# A nanobody against ClpS, change by change

The target is ClpS, the adapter protein of the ATP-dependent Clp protease, from Phycisphaerales.

Target sequence: MVTAAPRSKTDTRNRTKQPRLWHVILLDDDHHTYEYVIEMMMLVFAHSIERGFEIAETVDSEGRAICLTTHLELAELKREQMTSLGPDPRMEESAGPMTVLLEPADDGDDA

Starting nanobody: QVQLVESGGGLVQPGRSLRLSCAASGYIIKNNLIAWYRQAPGKQRELVASIFPSGYTNYADSVKGRFTISRDNGKNTVYLQMNSLKPEDTAVYYCNVVARDYWGQGTQVTVSS

Predicted complex (target, then binder):
Amino acid sequence: MVTAAPRSKTDTRNRTKQPRLWHVILLDDDHHTYEYVIEMMMLVFAHSIERGFEIAETVDSEGRAICLTTHLELAELKREQMTSLGPDPRMEESAGPMTVLLEPADDGDDA
Amino acid sequence: QVQLVESGGGLVQPGRSLRLSCAASGYIIKNNLIAWYRQAPGKQRELVASIFPSGYTNYADSVKGRFTISRDNGKNTVYLQMNSLKPEDTAVYYCNVVARDYWGQGTQVTVSS
């Protein structure tokens, strides 16, 4: 005799809204100078010149760097503000803005 | 306390001009990237123009050639000269100190025949 009792158990894993932080990521390209990146860090994020240089070096050496980790709405605004800076006037071959990505941060709620 | 106060908005006919002002108090803006944004009802806020400390400027394609952003550091004020206004320019206009995320309360611009 085969009986399969239906399980009335609903999935009690509550899918609460999970506030997520997002990384604002600057990608390297060959059409923007260190000075352009440092200025961006200071003008868009109020980073110190020392932090701006550190980020520029990370972009150059690793191809990408995190500029800010924050909630989605501010991250989206920062991406728009970064891309609004357009090409680097110091480089003739610079035709547009640097590329900016948004990525979910891991499950850390602080930081 | 920091305040940004926009002024100069109003109701105008298409083809006319307006000049918006953003006066800052409690914060000196001369070394900051300052931006004008606008938001029409039911739409997302969009960047209109920005001005660097150096005086370099950027514009959205939709306003290029018609709008001019400028800065008077002696008055701690940024301006948006808006020429050849179109109904599509109807919005609340906000100024923004980018690095500090300071915003004004906005000024309404309505372009209607």
């Amino acid at each position: 005799m085969v009986t399969a009792a239906p399980r009335s158990k609903t999935d009690t894993r509550n899918r609460t809204k999970q506030p997520r932080l997002w990384h604002v990521i600057l990608l390297d390209d060959d059409h923007h100078t260190y000075e352009y990146v440092i200025e961006m860090m200071m003008l868009v994020f109020a980073h110190s010149i020392e932090r701006g240089f550190e980020i520029a070096e990370t972009v150059d050496s690793e191809g990408r760097a995190i500029c800010l980790t924050t909630h989605l709405e501010l991250a989206e605004l920062k991406r728009e503000q970064m891309t609004s800076l357009g090409p680097d006037p110091r480089m003739e071959e610079s035709a547009g803005p640097m590329t900016v990505l948004l990525e979910p941060a891991d499950d850390g709620d602080d930081a | 306390q920091v305040q940004l106060v926009e002024s100069g908005g109003g109701l105008v006919q298409p083809g006319r001009s307006l000049r918006l002002s953003c006066a800052a108090s409690g914060y000196i803006i001369k070394n900051n990237l300052i931006a004008w944004y606008r938001q029409a009802p039911g739409k997302q806020r969009e960047l209109v123009a920005s001005i660097f400390p150096s005086g370099y400027t950027n514009y959205a394609d939709s306003v290029k050639g018609r709008f001019t952003i400028s800065r008077d550091n002696g008055k701690n004020t940024v301006y948006l000269q808006m020429n050849s206004l179109k109904p599509e320019d109807t919005a609340v206009y906000y100024c923004n100190v980018v690095a500090r995320d300071y915003w004004g309360q906005g000024t309404q611009v309505t372009v209607s025949s």

Numbering is sequential along each chain, without an antibody scheme. Nothing here is measured: structures and outcomes alike are computed predictions.

The nanobody sits across two helical stretches of ClpS. Its L33 (CDR1), F52 and P53 (CDR2) gather around target L43, with F52 also reaching L85, while its N58 hydrogen-bonds to the backbone of target S84. In CDR3, V98 lies against target V44 and Q81 and hydrogen-bonds through its backbone to K78; A99 makes a backbone-to-backbone hydrogen bond with target L43 and rests on A46. From the framework, Y37 meets target L77 and hydrogen-bonds to Q81, and L47 leans on target S84.

All changes are in the nanobody, each step made on the running best and compared with it.

## 1. N31D and A99G

Predicted affinity following N31D and A99G turns out far lower, with no reliable placement on ClpS. N31 in CDR1 only grazes target L43, whereas A99 bonds to its backbone. Glycine removes the methyl group facing target A46 and may loosen CDR3, though the new charge at 31 could also contribute.

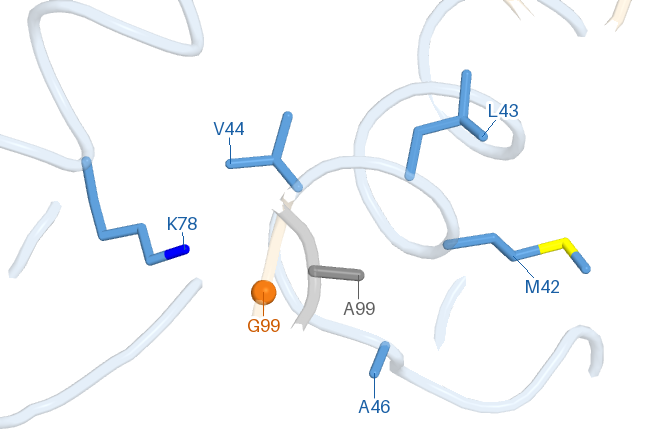
A99G on the earlier pose near target L43 and A46, with the old side chain gray, the new one orange and target residues blue. Each close-up shows one of several predicted models, with close polar atoms joined by dashes; the discussion ignores those that don't recur across predictions.

## 2. L33I and F52P

Introducing L33I and F52P sharply decreases predicted affinity and leaves the pose uncertain. Both original residues cover target L43. Isoleucine branches closer to the backbone than leucine, and proline removes the aromatic ring that spans to target L85, so either could spoil the hydrophobic fit.

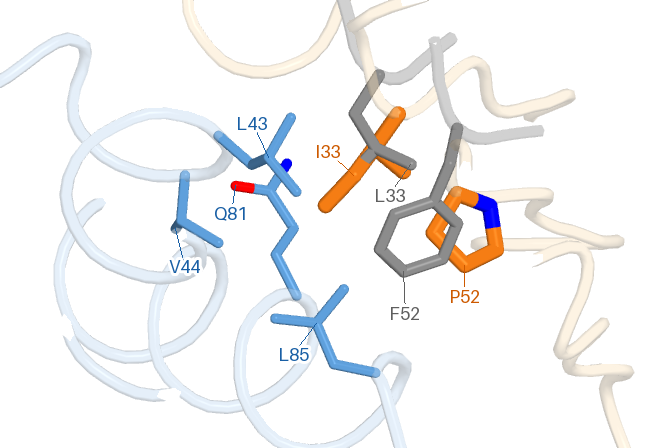
L33I and F52P with target L43, V44, Q81 and L85.

## 3. N58D and D101I

When N58D and D101I are modeled, the complex is strongly destabilized, and its geometry is no longer trustworthy. Aspartate cannot donate a hydrogen bond, which would matter if N58 addresses the carbonyl of target S84. D101 in CDR3 only skims target L77, but its replacement cannot be excused on that basis.

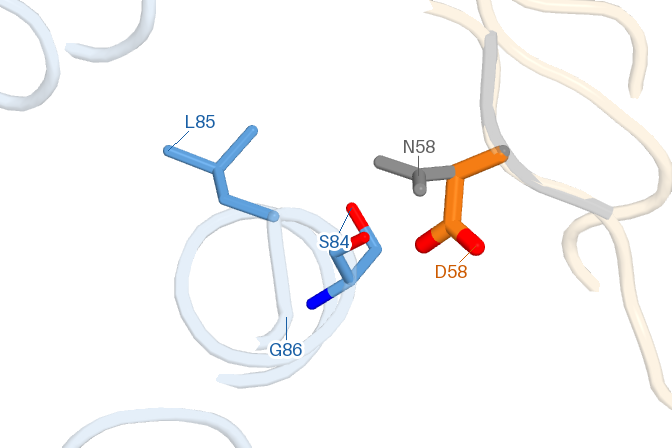
N58D on the earlier pose, beside target S84, L85 and G86.

## 4. L33S and F52M

Predicted affinity following L33S and F52M turns out lower, again without a dependable pose. Serine is small and polar, and methionine trades a rigid ring for a flexible chain. Together they probably leave target L43 and L85 less well covered.

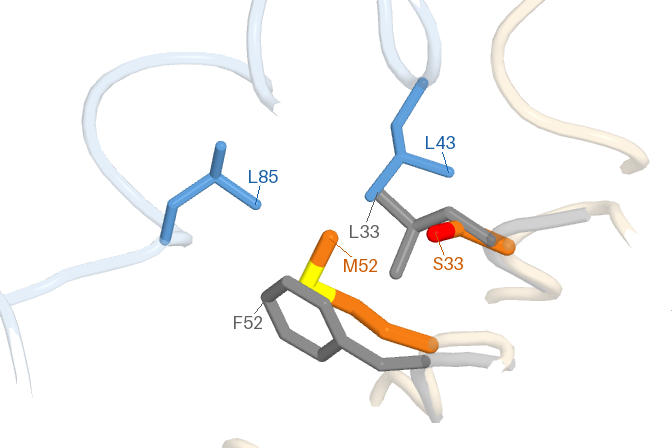
L33S and F52M on the earlier pose, with target L43 and L85.

## 5. P53E and D101I

Introducing P53E and D101I greatly decreases predicted affinity, and no clear binding mode emerges. Glutamate puts a charge where proline meets the hydrophobic target L43, and may relax CDR2. However, D101I near target L77 is shared with step 3 and could account for both losses.

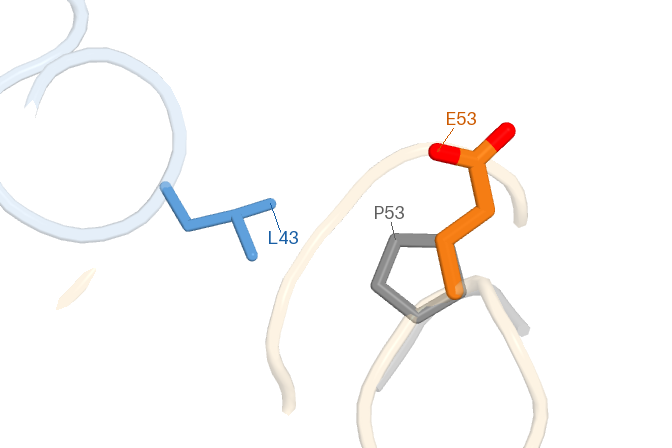
P53E on the earlier pose, next to target L43.

## 6. N96I and V98G

When N96I and V98G are modeled, the complex is greatly destabilized and cannot be placed with confidence. Both lie in CDR3. Isoleucine removes an amide that lightly touches target Q81, while glycine removes the side chain resting on target V44 and Q81. Added flexibility might also disturb the backbone bond to target K78.

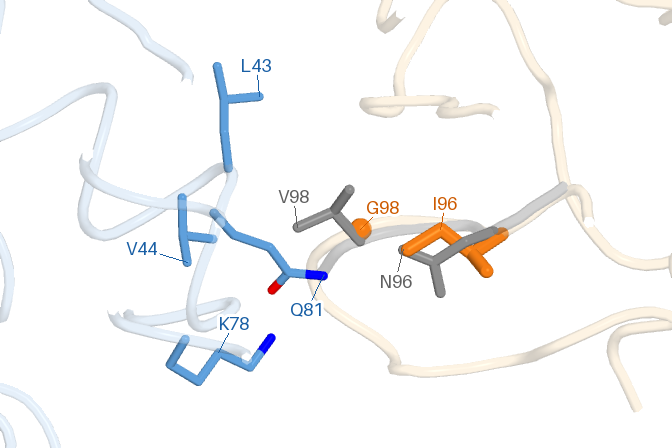
N96I and V98G on the earlier pose, with target V44, K78 and Q81.

## 7. L33I and N58K

Predicted affinity following L33I and N58K turns out much lower, and the pose is doubtful. Lysine can donate a hydrogen bond to the backbone of target S84, but its reach differs from asparagine's. L33I, beside target L43, recurs from step 2, so lysine need not be responsible.

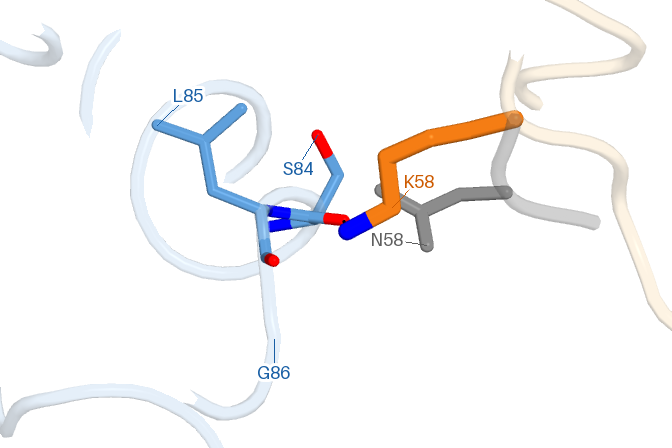
N58K beside target S84, L85 and G86.

## 8. F52Y and V98L

Introducing F52Y and V98L decreases predicted affinity steeply, with no settled arrangement. Tyrosine adds a hydroxyl to the ring against target L43 and L85, and leucine needs more room against target V44 and Q81. These modest enlargements suggest that at least one site is tight.

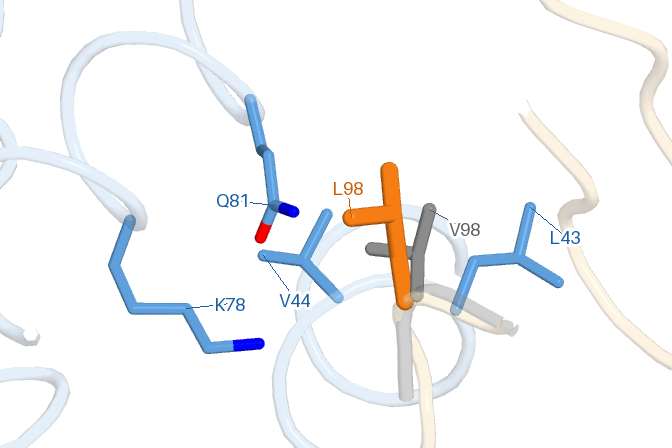
V98L on the earlier pose, among target L43, V44, K78 and Q81.

## 9. N32D and V98T

When N32D and V98T are modeled, the complex is greatly stabilized, and both changes enter the running best. Threonine, similar in shape to valine, keeps the contacts with target V44 and Q81 and the backbone bond to K78. Position 32 in CDR1 has no persistent target contact before or after. The contacts do not explain the gain, and neither change can take sole credit.

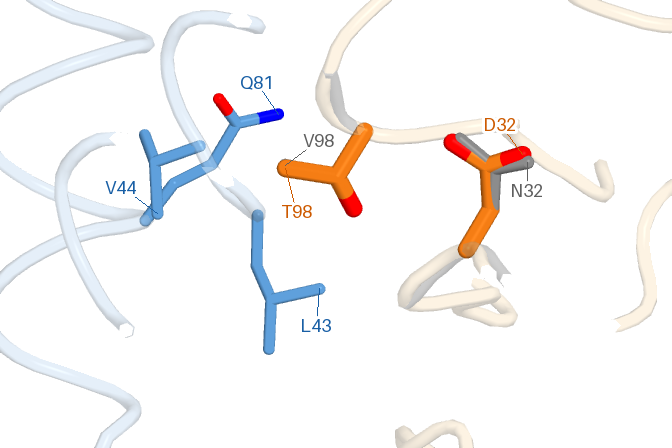
N32D and V98T with target L43, V44 and Q81, the old binder laid onto the new pose.

## 10. N58R

Predicted affinity following N58R turns out higher, and the change is carried forward. Arginine in CDR2 keeps the hydrogen bond to the backbone of target S84 and now also lies against L85. Its long side chain ends in hydrogen-bond donors, which plausibly lets it satisfy the end of this helix while covering extra nonpolar surface.

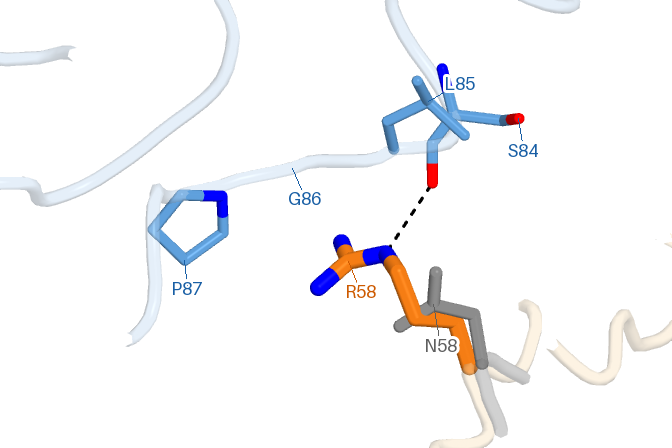
N58R with target S84, L85, G86 and P87.

## 11. D32P

Introducing D32P strongly decreases predicted affinity and leaves no credible pose. D32 has no lasting contact with ClpS, so the effect is probably indirect. Proline removes the charge and restricts the backbone, perhaps shifting the neighboring L33 away from target L43.

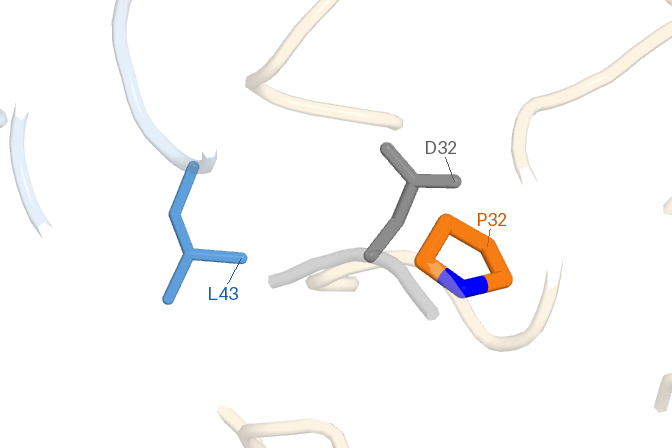
D32P on the earlier pose, with target L43.

## 12. N31G and L33P

When N31G and L33P are modeled, the complex is severely destabilized and its pose becomes unreliable. N31 brushes target L43 and L33 sits firmly against it. Glycine loosens the backbone and proline constrains it, so CDR1 may lose its shape along with the leucine contact.

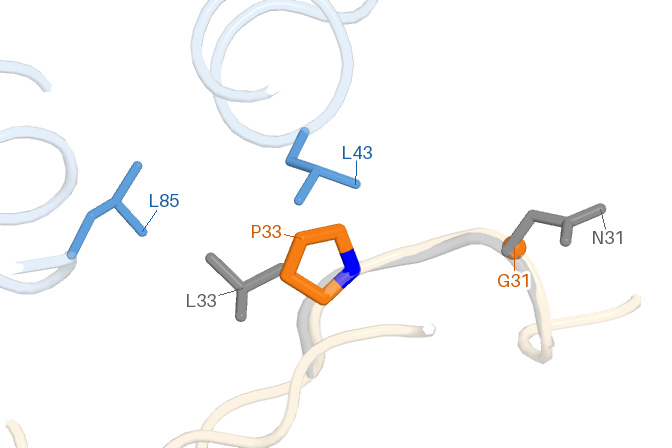
N31G and L33P on the earlier pose, with target L43 and L85.

## 13. L33W and R100N

Predicted affinity following L33W and R100N turns out lower. Tryptophan extends the contact from target L43 to V44, Q81 and L85, and binder R58 gains a hydrogen bond to the L85 backbone. But binder T98 loses its contact with target V44, and A99 stops nestling against target L43, suggesting that the large ring crowds CDR3. Position 100 in that loop grazes target A46 either way, though its lost charge could also matter.

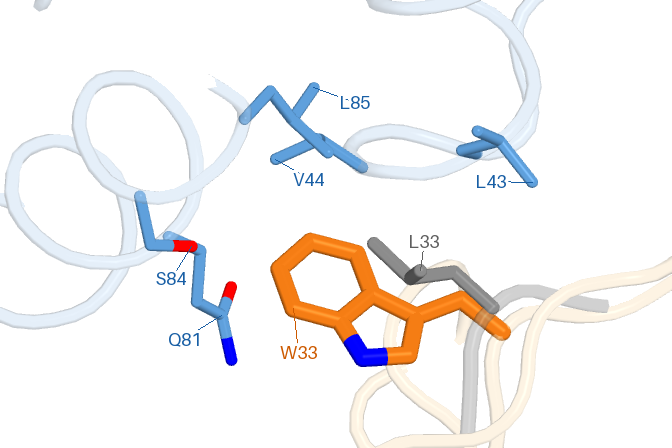
L33W with target L43, V44, Q81, S84 and L85.

## 14. N31D and T98V

Introducing N31D and T98V increases predicted affinity, and both join the running best. D31 skims target L43 as asparagine does, and valine keeps threonine's contacts with target V44, Q81 and K78, so the contacts offer no explanation. Since valine returns without undoing the progress, N32D looks the likelier source of the gain in step 9. Likewise, suspicion in step 1 shifts toward A99G, although the backgrounds differ.

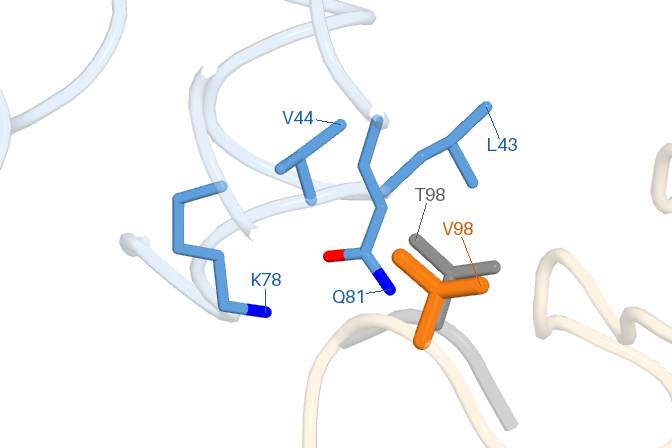
T98V with target L43, V44, K78 and Q81.

## 15. D31F and F52Y

When D31F and F52Y are modeled, the complex is heavily destabilized, with no convincing pose. Phenylalanine replaces a small charged residue at the fringe of target L43 with a bulky ring. F52Y recurs from step 8, consistent with a hydroxyl being unwelcome by target L43 and L85, but it is never tested alone.

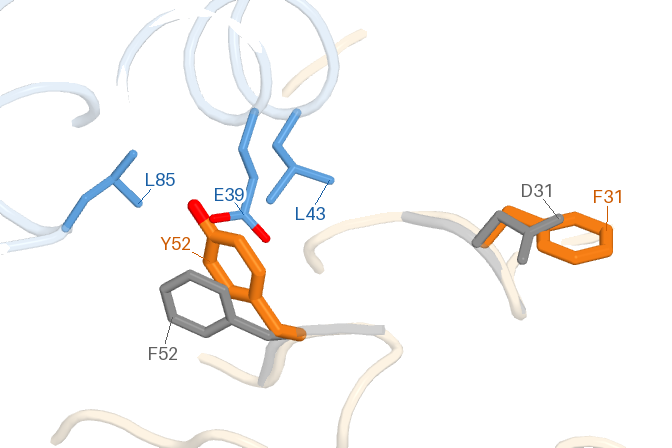
D31F and F52Y on the earlier pose, with target E39, L43 and L85.

## 16. L33I and R58I

Predicted affinity following L33I and R58I turns out far lower, and the placement is uncertain. Isoleucine at 58 has no side-chain donor for the backbone of target S84 and less reach toward L85. L33I, by target L43, again accompanies a large loss, so the two effects cannot be separated.

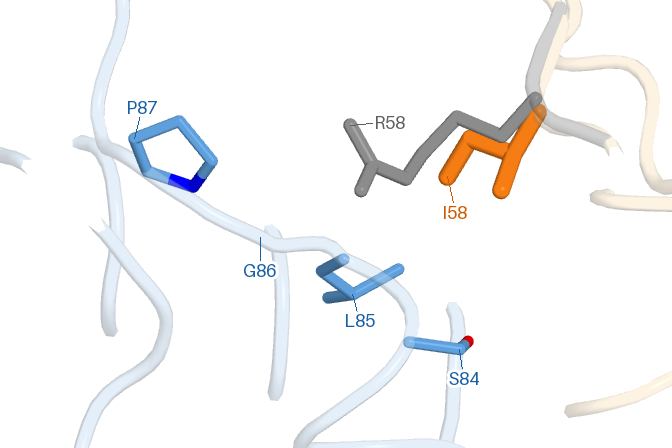
R58I on the earlier pose, with target S84, L85, G86 and P87.

## What this target wants

The best design overall comes from step 14. It differs from the start by N31D, N32D and N58R, with far stronger predicted binding and a confidently modeled interface.

Final nanobody: QVQLVESGGGLVQPGRSLRLSCAASGYIIKDDLIAWYRQAPGKQRELVASIFPSGYTRYADSVKGRFTISRDNGKNTVYLQMNSLKPEDTAVYYCNVVARDYWGQGTQVTVSS

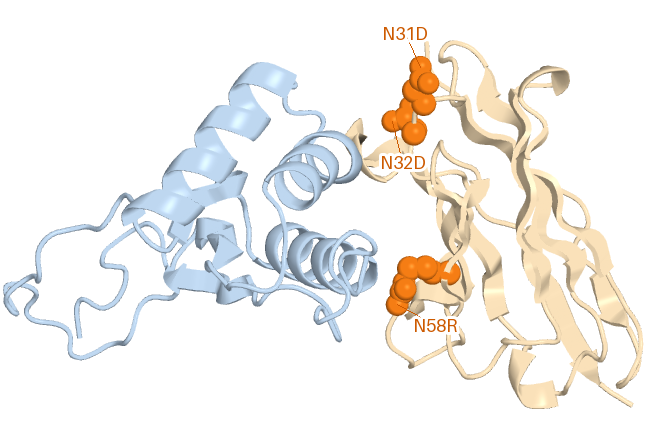
The final complex, target pale blue and binder pale orange, with side chains that differ from the start as orange spheres.

The predictions favor a snug hydrophobic cover for target L43 and L85, supplied by binder L33, F52 and P53. In CDR3 they favor a compact branched residue at 98, valine or threonine, against target V44 and Q81, followed by alanine at 99, preserving the backbone bonds to target K78 and L43. In the final model, binder Y37 and N96 both hydrogen-bond to target Q81, and binder R100 rests on target A46.

At binder position 58, the preference is for arginine, which combines a hydrogen bond to target S84 with contact to L85 and is the only gain traced to a single change. Aspartates at binder positions 31 and 32 accompany improvements, for reasons the contacts do not reveal.

The predictions argue against proline in CDR1 at 32 or 33, glycine at 98 or 99, and reshaping the side chains around target L43, even conservatively. Except for D32P, those warnings come from paired changes. Extra bulk deserves similar caution: a side chain that touches more of ClpS may displace contacts its neighbors already make.